Designing a minibinder against a Nocardioides response regulator

The target is a DNA-binding NarL/FixJ family response regulator from Nocardioides, or possibly one domain of it.

Target sequence: MATATIPAQPIQLTRTPEPATVPGRREVKLTPREADVLTLLAMGRSNAEIAEELFVSICTVKSHVRRLLTKMNRRDRLQLVVTAYTSGFMGERAVAPRPQHACHCAA

Starting binder: NKNKKKYKKYIRYIEELYEKIKDPRLRRIFGRLLEVLRRIIEDNDDDEDDEIIIETLEEVLKYIKKLIKKKKKK

A model of the two together, with the target as the first chain:
């Protein structure tokens, strides 16, 4: 559970300084921020929710999404989400307890 | 809206396959994926061409079929 590159970062939304790798076809390397964004996307967060969670602007979130699209060779947000699940990136992350009710304005 | 009808048909098929998944862990994972897929398609935040979205839904179908086959080992 403690392996950030594997699944140990149980969708805590706290940034880890560890480089994140998307397992699968081509060892895609994500920055910690990109991994955070991808995780939140796959959890169903909107860009606004992601911006709040990460304390950045919505424009910054969109920039991260575009970088993810390039790195993962995907064309839209839907494909990113699917790839997060099919590559195994979300495997253990998706099963971790999730504070869906965690208040974004408080956190 | 015509794009949304195509997507809903694929979503429905994916849901049918999802119901065949008995592993609680996998059901949780794909339940979340399905919820996210429906939300993205309804919101149109990154609405692209039909072909891209259809290709993505087909990837999901293929992946779920793989998961169902893995359950046969179990």
């Amino acid at each position: 559970m403690a392996t950030a590159t594997i699944p140990a970062q149980p969708i805590q939304l706290t940034r880890t300084p560890e480089p994140a790798t998307v397992p699968g076809r081509r060892e895609v390397k994500l920055t910690p921020r990109e991994a955070d964004v991808l995780t939140l996307l796959a959890m169903g967060r909107s860009n606004a929710e992601i911006a709040e969670e990460l304390f950045v602007s919505i424009c910054t979130v969109k920039s991260h999404v575009r970088r993810l699209l390039t790195k993962m060779n995907r064309r839209d947000r839907l494909q990113l989400v699917v790839t997060a699940y099919t590559s195994g990136f979300m495997g253990e992350r998706a099963v971790a307890p999730r504070p869906q009710h965690a208040c974004h304005c408080a956190a | 809206n015509k794009n949304k009808k195509k997507y809903k048909k694929y979503i429905r098929y994916i849901e049918e396959l999802y119901e065949k998944i008995k592993d609680p862990r996998l059901r949780r994972i794909f339940g979340r994926l399905l919820e996210v897929l429906r939300r993205i398609i309804e919101d149109n935040d990154d609405d692209e061409d039909d072909e891209i979205i259809i290709e993505t839904l087909e990837e999901v179908l293929k992946y779920i079929k793989k998961l169902i086959k893995k359950k046969k080992k179990k």

All structures and outcomes here are computed predictions, and none has been tested by experiment.

Problem: The first trial makes the swaps Arg32Lys in the binder's second helix and Ile52Gln in its third. How does it compare with the start?

Solution: It ranks about the same and is dropped. Lys32 rests on target Tyr85, which arginine only grazed, while Gln52 keeps target Arg75 but loses Gln79. The binder shifts, gaining a salt bridge from its Glu59 to Arg75 and losing contact with target Gly91 and Thr86, so gains and losses may cancel.

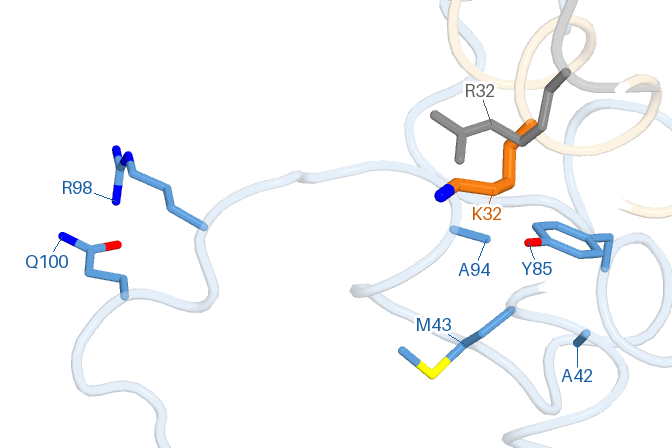
Arg32Lys near target Met43, Tyr85 and Ala94, with the old side chain gray, the new one orange and target residues blue. These views use one predicted model apiece and draw its polar contacts as dashes; some don't hold up in repeat predictions, and the text doesn't count them.

Problem: What happens with Arg32Gln and Leu33Ala in the second helix, plus Glu59Lys and Tyr63Asn in the third?

Solution: The design ranks worse, and its placement on the target becomes uncertain. Arg32 made only glancing contacts, but Leu33 lay against target Val82 and Tyr85, Glu59 paired with target Arg74, and Tyr63 leaned on target Tyr85 and Thr86. Shrinking two packing residues and reversing a charge could each hurt, but the effects cannot be separated.

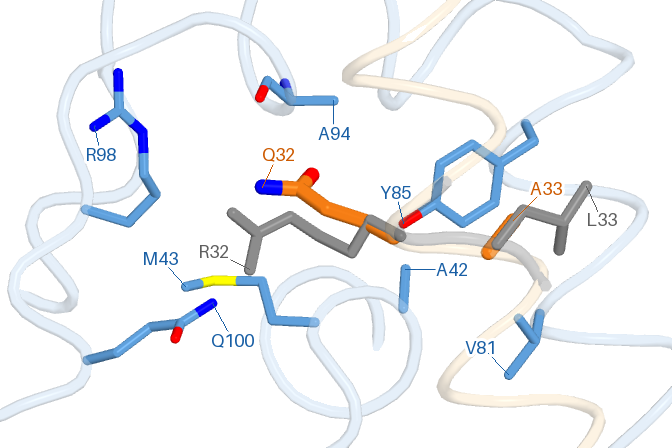
Arg32Gln and Leu33Ala, overlaid on the earlier design's pose, near target Met43, Val81 and Tyr85.

Problem: How does the binder fare with Ile29Tyr in the second helix and Glu48Leu in the loop that follows?

Solution: The modelled interface improves, and both swaps are kept. Ile29 touched target Tyr85, Gly91, Ala94 and Val95. Tyrosine trades Val95 for Met90 and adds a hydrogen bond to the Tyr85 backbone. Leu48 only brushes target Asp76 and Leu78, but it removes a negative charge that sat against Asp76. Either change could help.

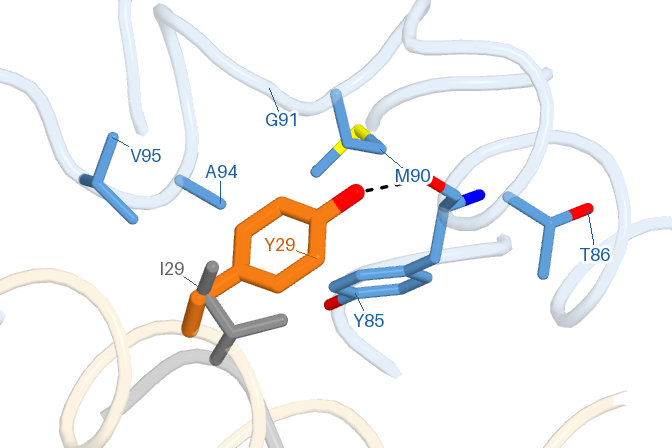
Ile29Tyr beside target Tyr85, Met90, Gly91 and Ala94.

Problem: Does a larger side chain in that loop, Leu48Phe, make a difference?

Solution: The ranking holds steady, so leucine stays. The ring settles against target Asp76, Arg77 and Leu78, making fuller contact than leucine does. More contact evidently need not mean a better design.

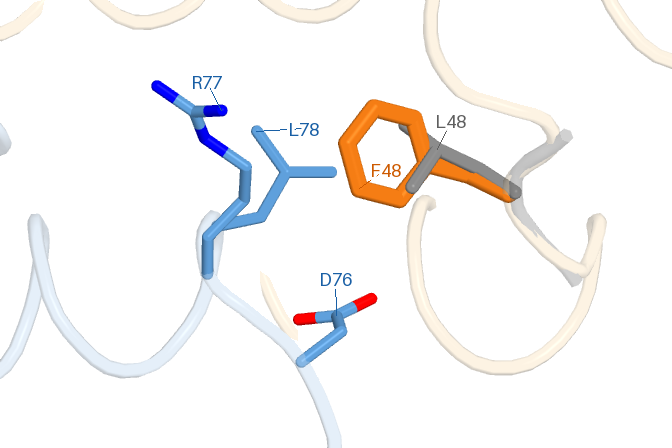
Leu48Phe beside target Asp76, Arg77 and Leu78, with the old binder overlaid on the new pose.

Problem: What does Thr56Tyr do in the third helix?

Solution: Predicted binding is essentially unchanged, and the swap is dropped. Threonine touches target Leu78 and Val82. Tyrosine keeps Leu78, reaches Gln79 and hydrogen-bonds to Asp76, but gives up Val82. Binder Glu59 also loses its salt bridge to target Arg74, so this looks like an even trade.

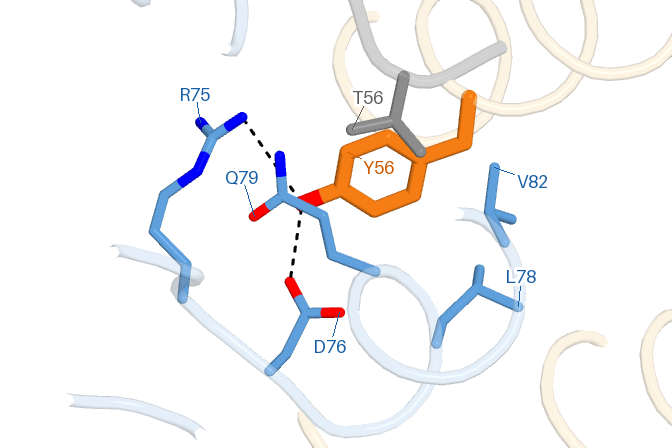
Thr56Tyr among target Asp76, Leu78, Gln79 and Val82.

Problem: What follows from Val36Thr and Asp45Glu, both in the second helix?

Solution: The pair is predicted to strengthen binding and joins the best design so far. Val36 sat against target Ala42, Met43, Gly44 and Val81. Threonine, similar in shape, keeps all but Met43 and hydrogen-bonds to the Ala42 backbone. Glu45 just reaches target Ser46, Asn47 and Arg77, where aspartate had no lasting contact. The hydrogen bond is an appealing explanation, though neither swap is tried alone.

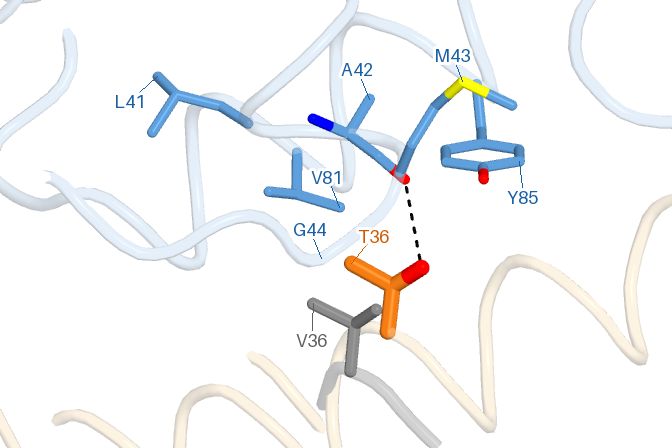
Val36Thr near target Ala42, Met43, Gly44 and Val81.

Problem: How do Ile41Ala in the second helix and Leu48Val in the loop affect the design?

Solution: The modelled interface deteriorates sharply, and both are discarded. In the best design so far, Ile41 and Leu48 both press on target Leu78. Neither shorter replacement reaches it, although Val48 still touches target Asp76. Uncovering this hydrophobic side chain probably accounts for the loss.

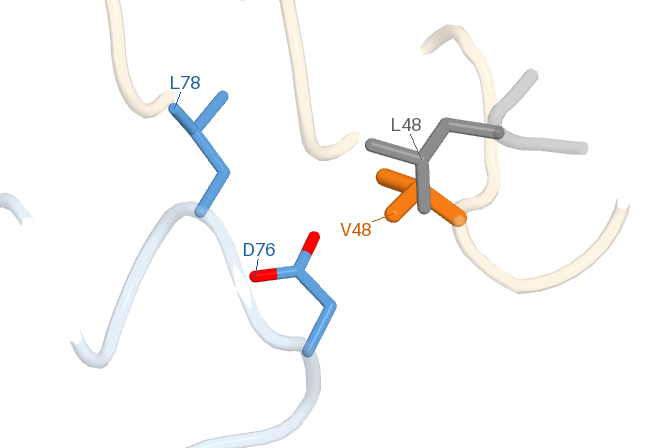
Leu48Val next to target Asp76 and Leu78.

Problem: What about Ile41Val by itself?

Solution: It ranks worse, so isoleucine remains. Valine is only one carbon smaller, yet it loses contact with target Leu78, and binder Thr36 slips away from target Gly44. This single swap suggests that position 41 needs enough length to reach Leu78.

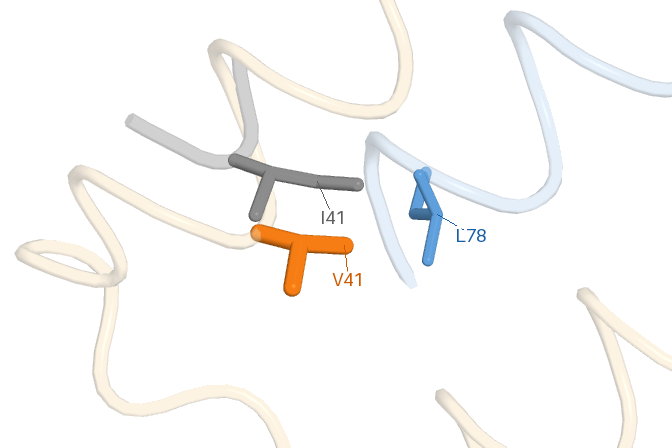
Ile41Val beside target Leu78.

Problem: Does reversing a charge late in the third helix, Lys70Glu, matter?

Solution: The design ranks much as before, and the swap is set aside. Neither side chain makes lasting contact with the target, which fits the lack of effect.

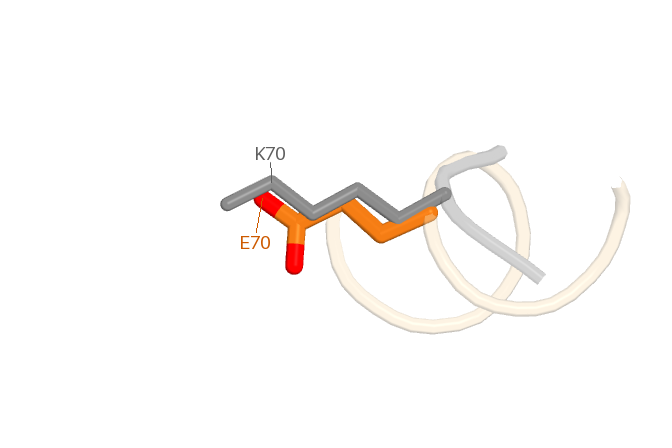
Lys70Glu, with the old binder overlaid on the new pose and no target residue near enough to draw.

Problem: What comes of Tyr29Leu, Phe30Leu and Glu45His in the second helix, with Tyr63Asp in the third?

Solution: Together they are predicted to weaken binding greatly, and none is kept. Leu29 loses tyrosine's hydrogen bond and retains only target Gly91. Asp63 abandons target Pro7 and Thr86. Position 45 still only skims the target, and position 30 stays clear of it. The binder shifts, and its Thr36 leaves target Gly44 and Val81. Losing the two tyrosines is a plausible cause, though the blame cannot be divided.

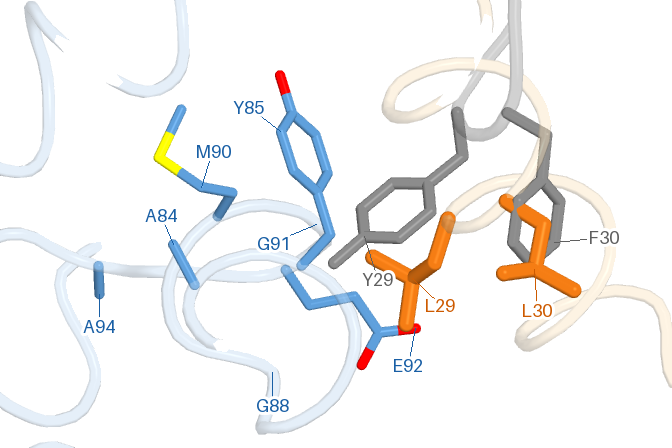
Tyr29Leu and Phe30Leu near target Tyr85, Met90, Gly91 and Ala94.

Problem: How does the design respond to Leu33Ile, Leu37Trp and Glu45Asn in the second helix, plus Ile53Ser in the third?

Solution: It ranks far worse, with no reliable placement on the target. Beforehand, Leu33 met target Tyr85, Leu37 met Leu78 and Val81, and Ile53 also met Leu78, while Glu45 hardly touched anything. Tryptophan may crowd this hydrophobic patch and serine may leave a polar gap, but no new contacts can be trusted to confirm that.

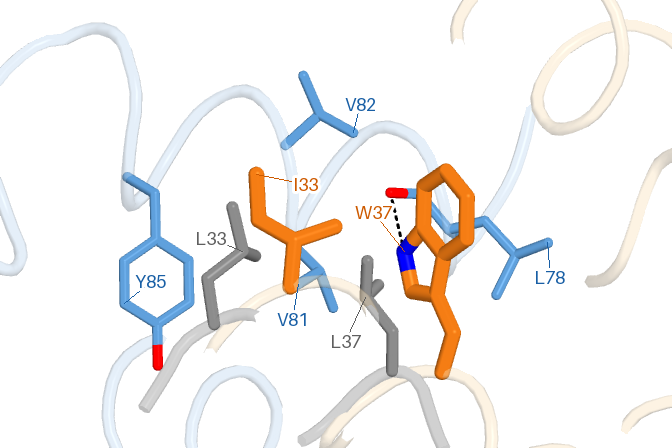
Leu33Ile and Leu37Trp near target Leu78, Val81, Val82 and Tyr85.

Problem: What is the effect of Leu26His, early in the second helix?

Solution: The ranking barely moves, and leucine stays. Histidine gives up a contact with target Ile6, near the start of the target chain, so that contact appears dispensable.

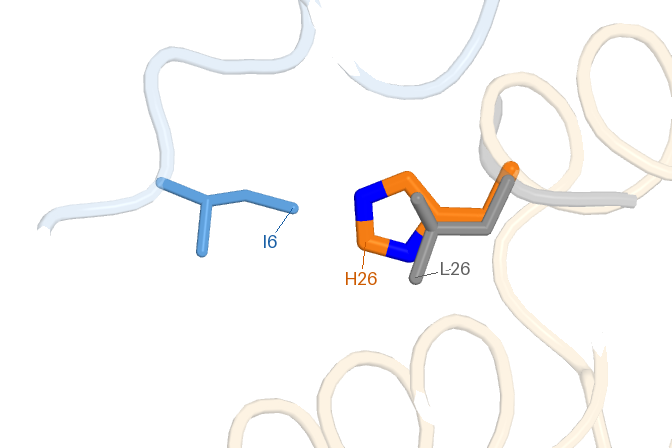
Leu26His near target Ile6.

Problem: Does an aromatic side chain in the third helix, Lys70Tyr, change anything?

Solution: Predicted binding stays level, and the swap is dropped. Like lysine and glutamate, tyrosine finds no stable partner on the target from here.

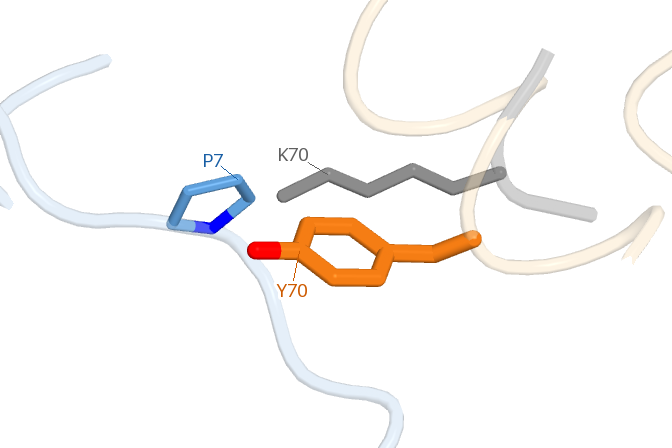
Lys70Tyr near target Pro7.

Problem: What does Ile40Thr do in the second helix?

Solution: The modelled interface improves, and threonine is carried forward. Isoleucine lay on target Leu78 and Val81, whereas threonine lies on Leu78 and Arg77. Elsewhere, binder Glu55 gains a salt bridge to target Arg75 and binder Thr56 a hydrogen bond to target Gln79, while contacts from Thr36 to target Gly44 and from Leu48 to target Leu78 lapse. A smaller, partly polar side chain may suit the border of the hydrophobic patch and let the third helix settle better.

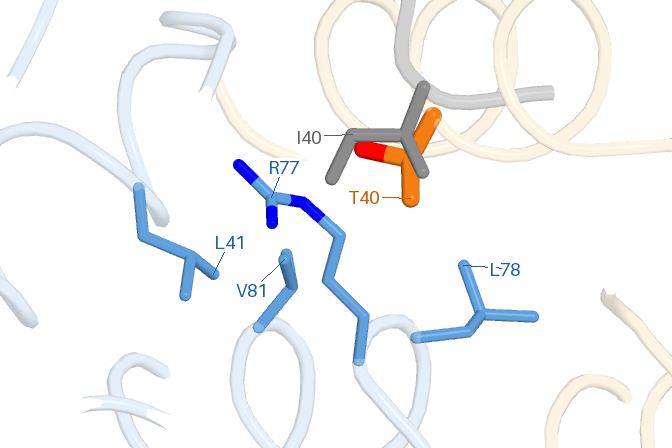
Ile40Thr among target Leu41, Arg77, Leu78 and Val81.

Problem: What results from Glu35Ala in the second helix, with Lys66Arg, Lys70Glu and Lys71Glu in the third?

Solution: This combination ranks better and becomes the best design so far. The contacts do not explain why. None of these positions holds the target before or after, and the binder even loses contact with target Glu92 and Val95. Helix stability or charge balance might contribute, although Lys70Glu alone made no difference earlier.

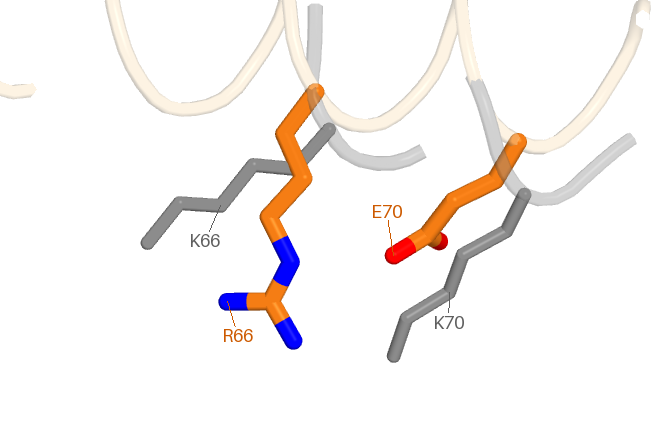
Lys66Arg and Lys70Glu, with no target residue near enough to draw.

Problem: How do Tyr29Leu, Arg32Lys and Ile41Leu in the second helix fare alongside Glu58Gln in the third?

Solution: They are predicted to weaken binding substantially and are discarded. Leu29 still touches target Tyr85 and Met90, but loses Gly91, Ala94 and the hydrogen bond to the Tyr85 backbone. Lys32 stays on Tyr85 without arginine's hydrogen bond to the Ala94 backbone. Leu41 preserves contact with target Leu78, and position 58 remains off the interface. The lost hydrogen bonds are likely culprits. Both trials containing Tyr29Leu go badly, though neither isolates it.

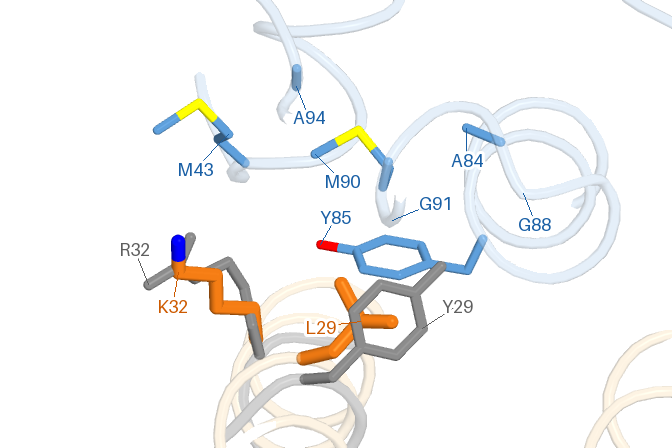
Tyr29Leu and Arg32Lys near target Tyr85, Met90, Gly91 and Ala94.

Problem: What happens with Tyr7Val in the first helix and Ile52Arg in the third?

Solution: The modelled interface deteriorates, and neither swap is kept. Position 7 is out of contact either way. Arg52 rests against target Arg75 as isoleucine did, but now positive charges sit together, and binder Thr56 loses its hydrogen bond to target Gln79. Repulsion would fit with uncharged glutamine being tolerated here earlier, though Tyr7Val could also disturb the binder's fold.

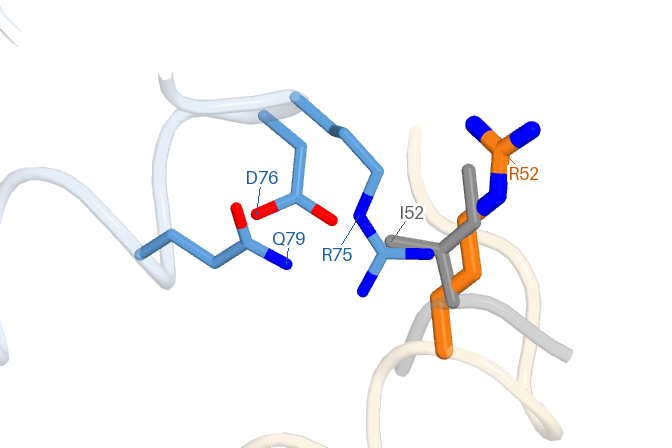
Ile52Arg beside target Arg75, Asp76 and Gln79.

The best design overall carries Ile29Tyr, Glu35Ala, Val36Thr, Ile40Thr, Asp45Glu, Glu48Leu, Lys66Arg, Lys70Glu and Lys71Glu. It ranks far better than the start, and its interface is predicted with confidence.

Final binder: NKNKKKYKKYIRYIEELYEKIKDPRLRRYFGRLLATLRRTIEDNEDDLDDEIIIETLEEVLKYIKRLIKEEKKK

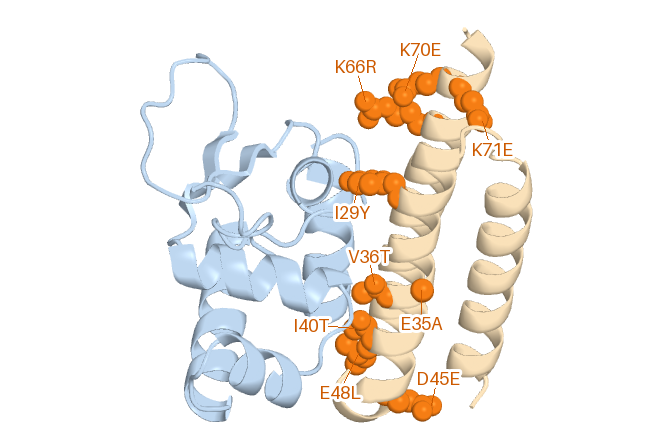
The whole final complex, with the target pale blue, the binder pale orange and side chains that differ from the start shown as orange spheres.

The predictions favor a binder whose second and third helices cover target Leu78, Val81, Val82 and Tyr85. Binder Leu37, Ile41 and Ile53 surround Leu78, with the clearest evidence for a long enough hydrophobic side chain at position 41. Leu33, Val60 and Tyr63 extend the packing across target Tyr85, Val82 and Thr86 respectively, and leucine or phenylalanine serves at binder position 48.

Around that patch, the predictions favor side chains that both pack and hydrogen-bond. Binder Tyr29, Arg32 and Thr36 engage the backbone of target Tyr85, Ala94 and Ala42 respectively. Binder Arg39 reaches the target's Gly44 backbone and pairs with its Glu49, while Thr56 bonds to its Gln79. At binder position 40, threonine is preferred to isoleucine.

The predictions argue against shortening binder Ile41. Less certainly, because the swaps come in groups, they also disfavor giving up the tyrosines at 29 and 63, placing bulky or polar residues in the hydrophobic contact around target Leu78, and putting a positive charge at position 52 beside target Arg75.